Student: The target is a DUF2771 family protein from an unclassified Jatrophihabitans, possibly just one domain: MTSWTRLRPRTPRLGRAAAAGAGLVTTAVLLTACNKPQPTVTMFTGNKSQAVSAQPPCTVLGSCQSESSKVGQIKAASGSQILVDVPKALADGGWIVAAFTSDGTKNTALTTPGASSSPIRGHHTVRLQVPDATTGSYYLQVTALKPSNQLTTWLVGVQLTQ

The starting minibinder is: SKELIEHMKSIKQELIDKIEEQKKEGKSADEMVDTVIDVFEANREKINQLTGEKQDPYPQKIIAPDNPKLALANKLRLEVITDILKLIMSN

Co-folded model of the target and the binder:
């Protein structure tokens, strides 16, 4: 439960806690490689869609950094569905979607039926149920399961509507 | 319920055993991820039976929100996957 929900959205001044050595060098190289396109994930709610850019790759579960400018935002009604569409690389390698709430310091997994997925391979889409979250908002995190030594995630804030 | 909890413990133990053996065989982390996916796919029907809900996980159908066995299954599955991925990534 802890690893998936410990990836927190942060202000841009975040944590170089991963900094100790190789992580710092990897982060710098990633920034200089910004010209290389990163795959996007698309979320659909009703007639609207949101393309979402990947977060910086993470090599250690629990130490991942997020960039607030790359967090998608969508609005969805309680009890409606969100369709998640992923590129071929994720479909081939395996992916999973988790839902969680965050108060800015603590992430709590949502276990409401249909709010998360099992591991998915060979399929480009999954439909997720929008739960009745008590805070009026929550997050969806898509995780590519490969390469497993370099976790890539996509993060979307979902604002619940009446 | 107790039967669902014990089945998930069985899945977790199967994964631990397979991952430890695959590490000894020198398999890559990506090959071990395939094993995780394979084991969960192989157990889909039994989990559906234990929750009382016949689901197609791709695409998912509308799910009744008051199914506590399915909520428990979702929680346990996420916990197992998290623990096994940590095992795969450890040296």
């Amino acid at each position: 439960m802890t690893s998936w929900t410990r990836l927190r959205p942060r202000t841009p001044r975040l944590g170089r806690a991963a900094a100790a050595g190789a992580g710092l060098v990897t982060t710098a190289v990633l920034l200089t490689a910004c010209n290389k396109p990163q795959p996007t994930v698309t979320m659909f709610t009703g007639n609207k869609s949101q393309a979402v850019s990947a977060q910086p790759p993470c090599t250690v579960l629990g130490s991942c950094q997020s960039e607030s400018s790359k967090v998608g935002q969508i609005k969805a009604a309680s009890g409606s569905q969100i369709l998640v569409d992923v590129p071929k690389a994720l479909a081939d390698g395996g992916w999973i979607v988790a839902a969680f709430t965050s108060d800015g310091t603590k992430n709590t997994a949502l276990t409401t039926p249909g709010a998360s997925s099992s591991p998915i391979r060979g399929h480009h889409t999954v439909r997720l149920q929008v739960p009745d979250a008590t805070t009026g908002s929550y997050y969806l995190q898509v995780t590519a399961l490969k390469p497993s030594n370099q976790l890539t995630t996509w993060l979307v804030g979902v604002q619940l509507t009446q | 319920s107790k039967e669902l909890i014990e089945h998930m413990k069985s899945i977790k133990q199967e994964l631990i055993d397979k991952i430890e053996e695959q590490k000894k065989e020198g398999k890559s982390a990506d090959e071990m991820v395939d094993t995780v996916i394979d084991v969960f796919e192989a157990n889909r029907e039994k989990i559906n039976q234990l929750t009382g809900e016949k689901q197609d996980p791709y695409p998912q159908k509308i799910i009744a929100p008051d199914n506590p066995k399915l909520a428990l299954a979702n929680k346990l599955r996420l916990e197992v996957i998290t623990d096994i991925l940590k095992l795969i990534m450890s040296n």

How does it sit?

Tutor: The structures and binding outcomes here all come from computation, not experiment. The binder's helix 2 lies against target loops, with Asp34, Asp38 and Glu41 forming salt bridges to the target's Arg121, and Val33 and Ile37 resting on its Leu145. Helix 3 meets the target's Trp4, Ile96 and Pro119. This design is our first reference, and any mutant that improves on the reference replaces it.

Student: What does p.Ile37Tyr do? The binder's Ile37 packs against target Arg121 and Leu145.

Tutor: Predicted binding is far weaker, and no reliable pose emerges. The aromatic ring is probably too bulky for the space beside Arg121.

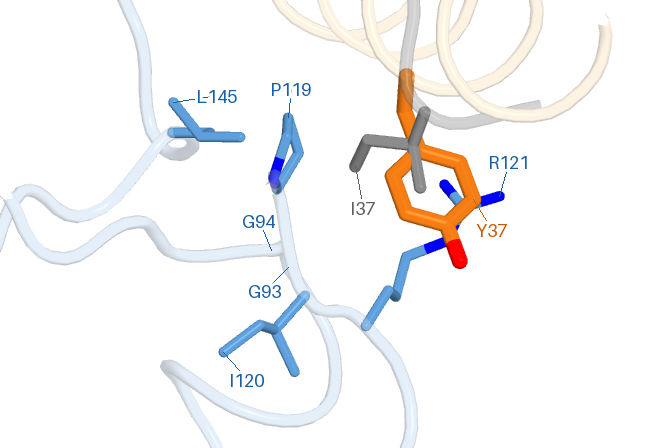
p.Ile37Tyr near Pro119, Arg121 and Leu145, with the old side chain gray, the new one orange and target residues blue. Only one of the repeated predictions is pictured each time, with dashes for its possible hydrogen bonds; the discussion ignores those that don't recur across predictions.

Student: And p.Ile88Tyr, in helix 3? The isoleucine only grazes target Ser148.

Tutor: Computed binding goes down sharply. The tyrosine reaches target Pro147, but the binder shifts, and its Asp30 trades Lys146 and Ser148 for Arg121. The larger ring may push helix 2 out of place.

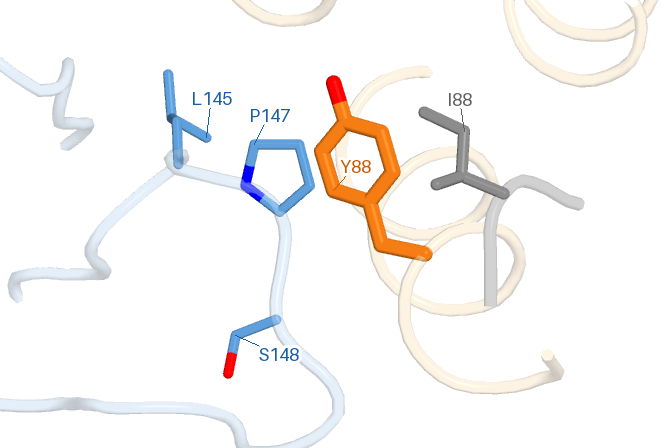
p.Ile88Tyr near target Leu145, Pro147 and Ser148.

Student: What about p.Val33Phe? That valine rests on target Leu145 and Lys146.

Tutor: It is predicted to impair binding severely, leaving no dependable pose. Phenylalanine is hydrophobic too, so size or shape is the likelier problem.

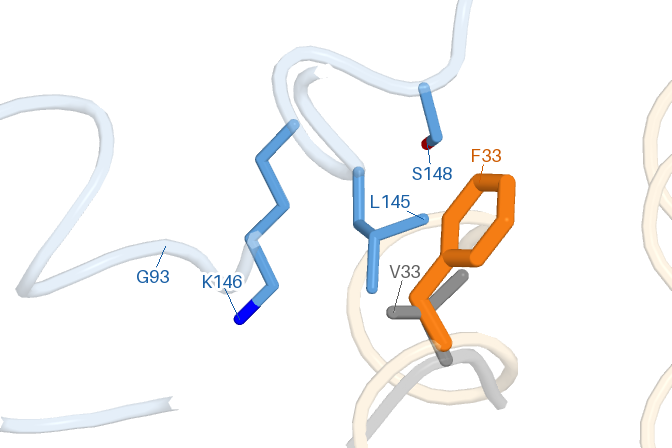
p.Val33Phe near target Leu145, Lys146 and Ser148.

Student: The binder's Asp34 forms salt bridges with target Arg121 and Lys146. How does p.Asp34Leu fare?

Tutor: It is predicted to bind much worse, with no trustworthy placement. Leucine presumably leaves those positive side chains short of a negative partner.

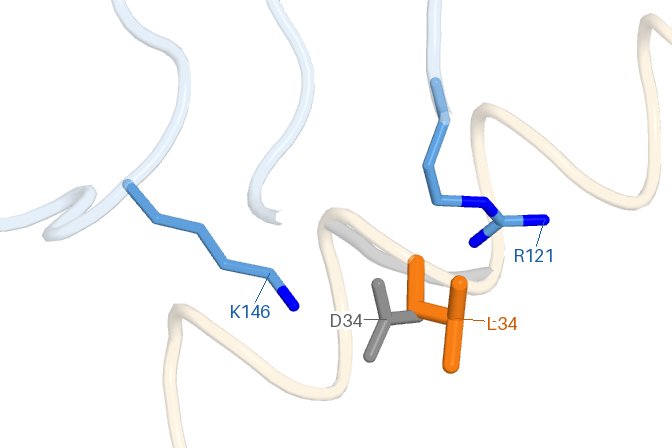
p.Asp34Leu laid onto the reference pose, with target Arg121 and Lys146.

Student: Take p.Ile81Tyr, where the isoleucine contacts target Trp4, Ile96 and Pro119.

Tutor: It underperforms in silico. The pose moves, and the tyrosine lands on target Leu145 instead. The original hydrophobic patch seems to suit a compact aliphatic side chain.

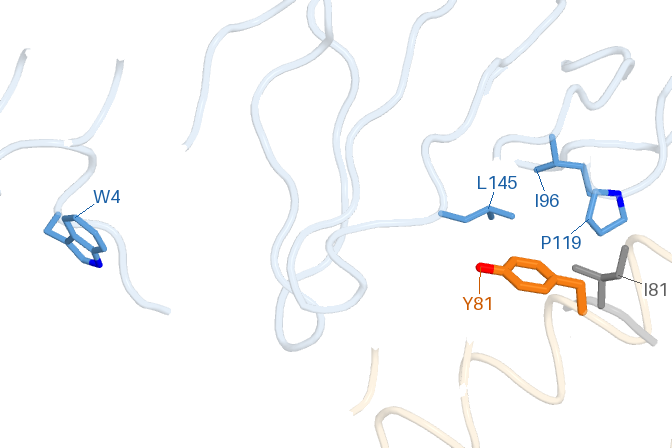
p.Ile81Tyr near target Trp4, Ile96, Pro119 and Leu145.

Student: Ile84, also in helix 3, has no lasting target contact. What happens with p.Ile84Met?

Tutor: Predicted binding is stronger, so this mutant becomes the reference. Methionine makes no lasting contact either, but binder Asn74 gains a hydrogen bond to the target's Thr111 backbone, Leu85 meets target Leu145, and Lys86 meets target Leu61. The effect looks indirect, perhaps through how helix 3 settles.

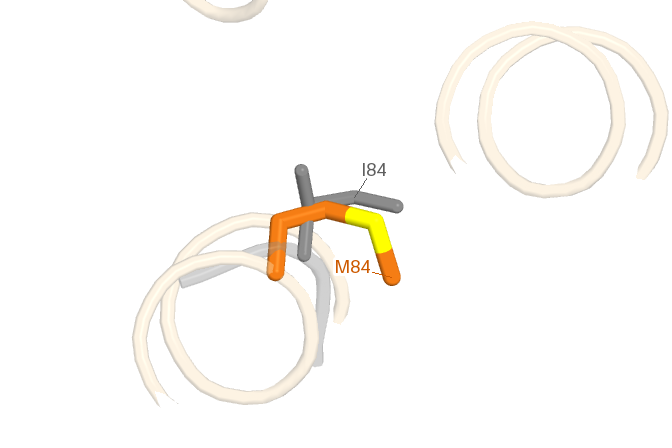
p.Ile84Met, with no target residue close enough to be drawn.

Student: How about p.Met89Leu? In this reference, the methionine lies on target Thr59 and Leu61.

Tutor: Computed binding goes down a long way. Leucine sits against target Ser148 and Asn149 instead, and binder Asn74 loses its hydrogen bond. A shorter, branched side chain may lack the reach to hold the Thr59 loop.

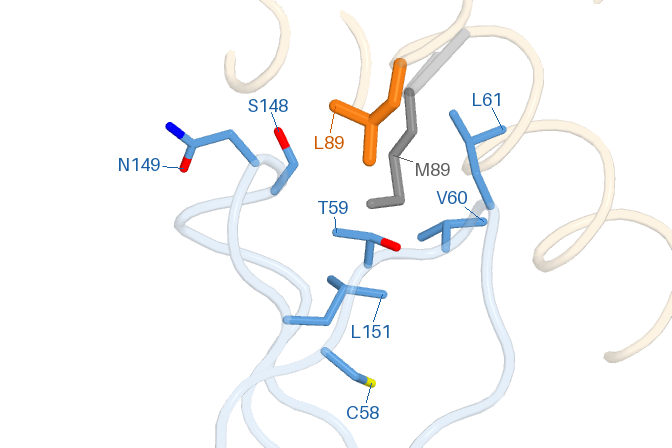
p.Met89Leu near target Thr59, Leu61, Ser148 and Asn149.

Student: In the binder's loop, Ile63 hydrogen-bonds through its backbone to target Gln129. What of p.Ile63Val?

Tutor: The substitution is predicted to impair binding. Valine contacts target Pro113 instead, and helix 3 loses touch with target Leu61. Valine could make the same backbone bond, so the smaller side chain may change how the loop lies.

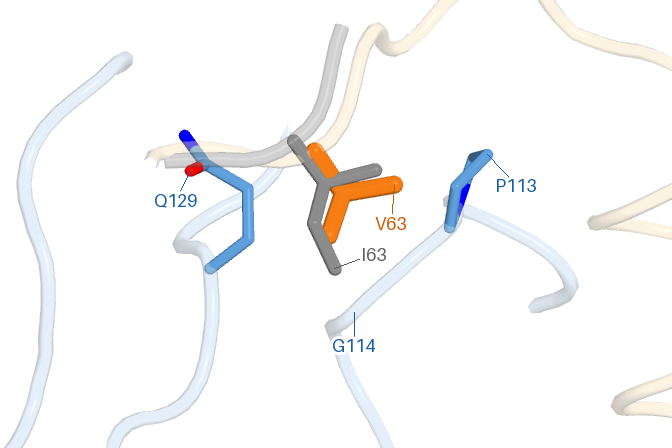
p.Ile63Val near target Pro113, Gly114 and Gln129.

Student: Ala29, in helix 2, just brushes target Ser148. What does p.Ala29Lys give?

Tutor: This mutant outperforms the reference in silico and replaces it, keeping Met84. The lysine's backbone hydrogen-bonds to Ser148, though binder Met89 leaves target Leu61. Alanine has the same backbone, so the contacts don't fully explain the gain.

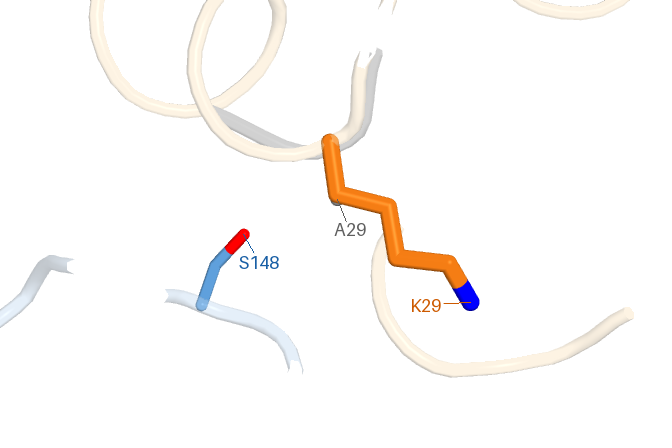
p.Ala29Lys beside target Ser148.

Student: And p.Val33Ile, at the valine lying on target Leu145 and Lys146?

Tutor: Predicted binding is about the same, so valine stays. Isoleucine keeps those contacts and adds target Ser148. The site apparently tolerates an extra carbon on a similarly branched side chain.

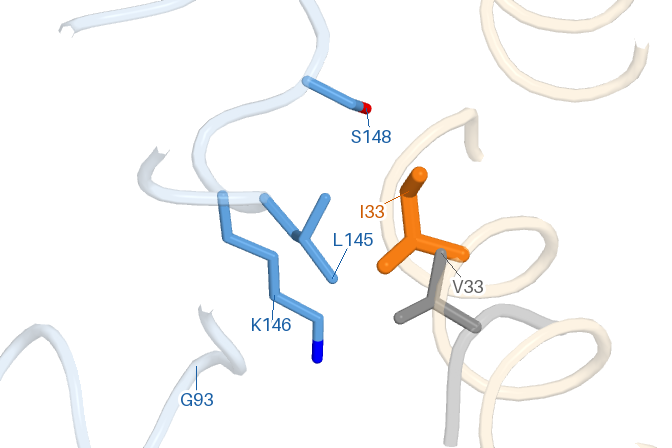
p.Val33Ile near target Leu145, Lys146 and Ser148.

Student: Arg77, in helix 3, leans on target Ser118. What comes of p.Arg77Glu?

Tutor: It is predicted to bind worse. Glutamate hydrogen-bonds to Ser118, but the binder's Ile62 and Ile63 lose their contacts with target Gln81 and Gln129. No salt bridge to the target is broken, so the part played by charge reversal is unclear.

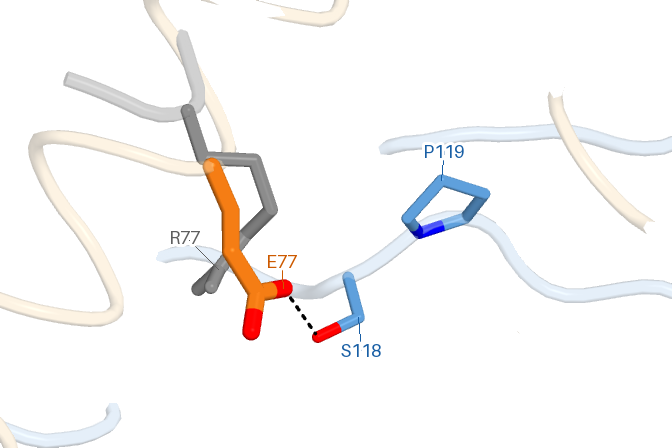
p.Arg77Glu near target Ser118 and Pro119.

Student: What about p.Lys29Trp, given the lysine's backbone bond to target Ser148?

Tutor: Computed binding goes down steeply. Tryptophan lies against target Ser148 and Asn149 without that bond, while binder Leu85 and Met89 lose target Leu145 and Thr59. A large, mostly nonpolar ring probably suits this polar loop poorly.

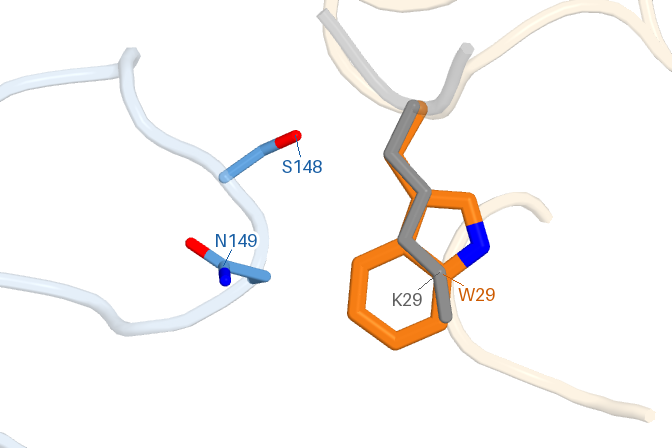
p.Lys29Trp near target Ser148 and Asn149.

Student: How does p.Val33Arg compare with the valine on target Leu145 and Lys146?

Tutor: It underperforms badly in silico. Arginine keeps Leu145 and hydrogen-bonds to the target's Ser148 backbone, but loses Lys146, and binder Lys29 and Ile63 lose their backbone bonds. As with phenylalanine, bulk is a likely cause, and a positive charge near Lys146 may add to it.

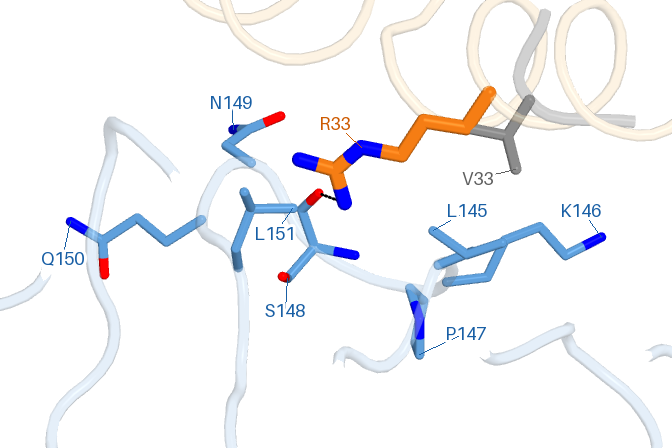
p.Val33Arg near target Leu145, Lys146 and Ser148.

Student: The binder's Thr82 touches target Ser3 and hydrogen-bonds to Trp4. What does p.Thr82Glu do?

Tutor: Computed binding is essentially unchanged, and threonine stays. Glutamate moves to target Val60 and Leu61, hydrogen-bonding to the latter's backbone, while binder Lys29 loses its bond to Ser148. The gains and losses may cancel.

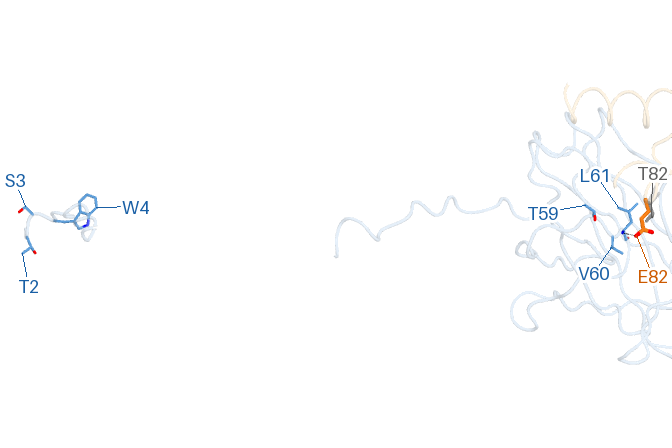
p.Thr82Glu near target Ser3, Trp4, Val60 and Leu61.

Student: And p.Lys29Leu, where the lysine bonds to target Ser148 through its backbone?

Tutor: Predicted binding is much weaker. Leucine keeps that bond and packs against target Ser148 and Asn149, so the bond alone cannot explain lysine's advantage. Together with tryptophan, this suggests that sizeable hydrophobic groups are a poor match for this polar spot.

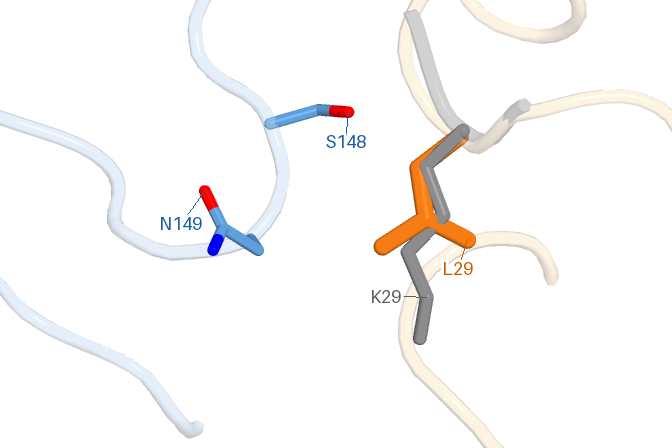
p.Lys29Leu near target Ser148 and Asn149.

Student: What happens with p.Arg77Thr, at the arginine against target Ser118?

Tutor: It is predicted to improve binding and becomes the reference, with Lys29 and Met84 retained. Threonine only skims target Ser116 to Ser118, but the pose shifts. Binder Phe40 meets target Pro119, Tyr58 meets target Thr125, and Gln60 pairs backbone to backbone with target Arg127, while Ile63 gives up its Gln129 bond. A side chain shorter than arginine or glutamate may let the binder's loop settle along that strand.

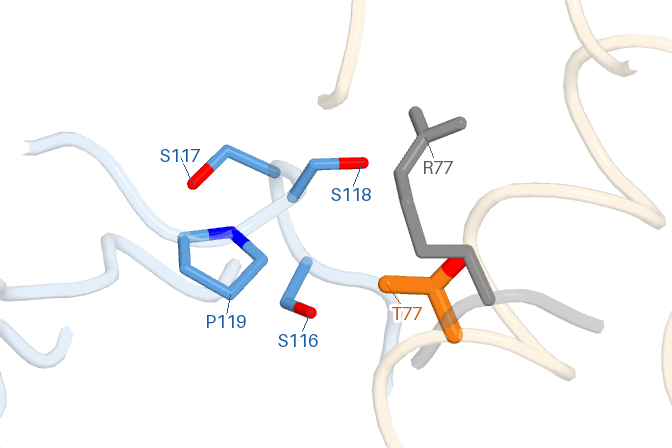
p.Arg77Thr near target Ser116, Ser117, Ser118 and Pro119.

Student: In that loop, Ala64 lightly touches target Pro131, Thr134 and Tyr138. What about p.Ala64Thr?

Tutor: It performs about equally in silico, so alanine stays. Threonine finds no persistent contact, and binder Ile62 and Ile63 exchange some target partners. This position seems to contribute little directly.

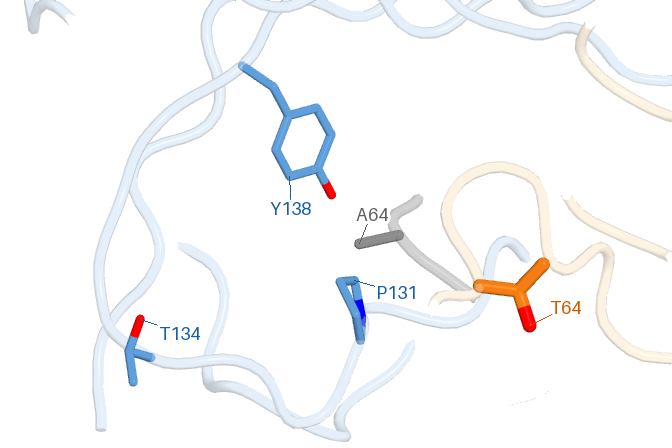
p.Ala64Thr near target Pro131, Thr134 and Tyr138.

Student: Which design comes out best overall?

Tutor: The one carrying p.Ala29Lys, p.Arg77Thr and p.Ile84Met. It is predicted to bind far better than the start, with a confidently modelled interface. Its sequence is: SKELIEHMKSIKQELIDKIEEQKKEGKSKDEMVDTVIDVFEANREKINQLTGEKQDPYPQKIIAPDNPKLALANKLTLEVITDMLKLIMSN

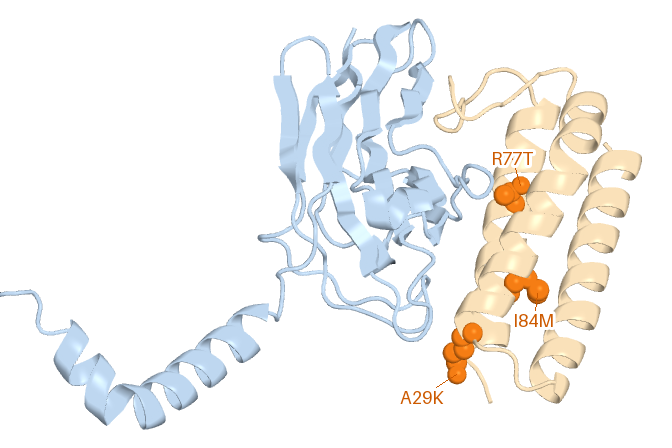
The final complex, with the target pale blue, the binder pale orange and the side chains that differ from the start as orange spheres.

Student: So what does this target want from a binder?

Tutor: On helix 2, the predictions favor acidic side chains facing the target's Arg121 and Lys146. Asp34 has the direct evidence, with Asp38 and Glu41 also pairing with Arg121. Beside target Leu145, they favor compact, branched hydrophobes: valine or isoleucine at 33 and isoleucine at 37. At target Ser148, lysine is preferred at 29, next to the hydrogen-bonding Asp30.

On helix 3, they favor Ile81 against target Ile96 and Pro119, flexible methionines at 84 and 89, and a short threonine at 77. In the final model, binder Leu78 covers target Ala98 and Phe100. The binder's Tyr58 and Gln60 hydrogen-bond along the target strand from Thr125 to Gln129, while its Ile62 and Ile63 pack against target Leu128 and Leu140, respectively.

The predictions argue against the aromatics tried at binder positions 29, 33, 37, 81 and 88, leucine at 29, 34 or 89, arginine at 33, valine at 63 and glutamate at 77. Overall, they favor matched charges and snug side chains over added bulk.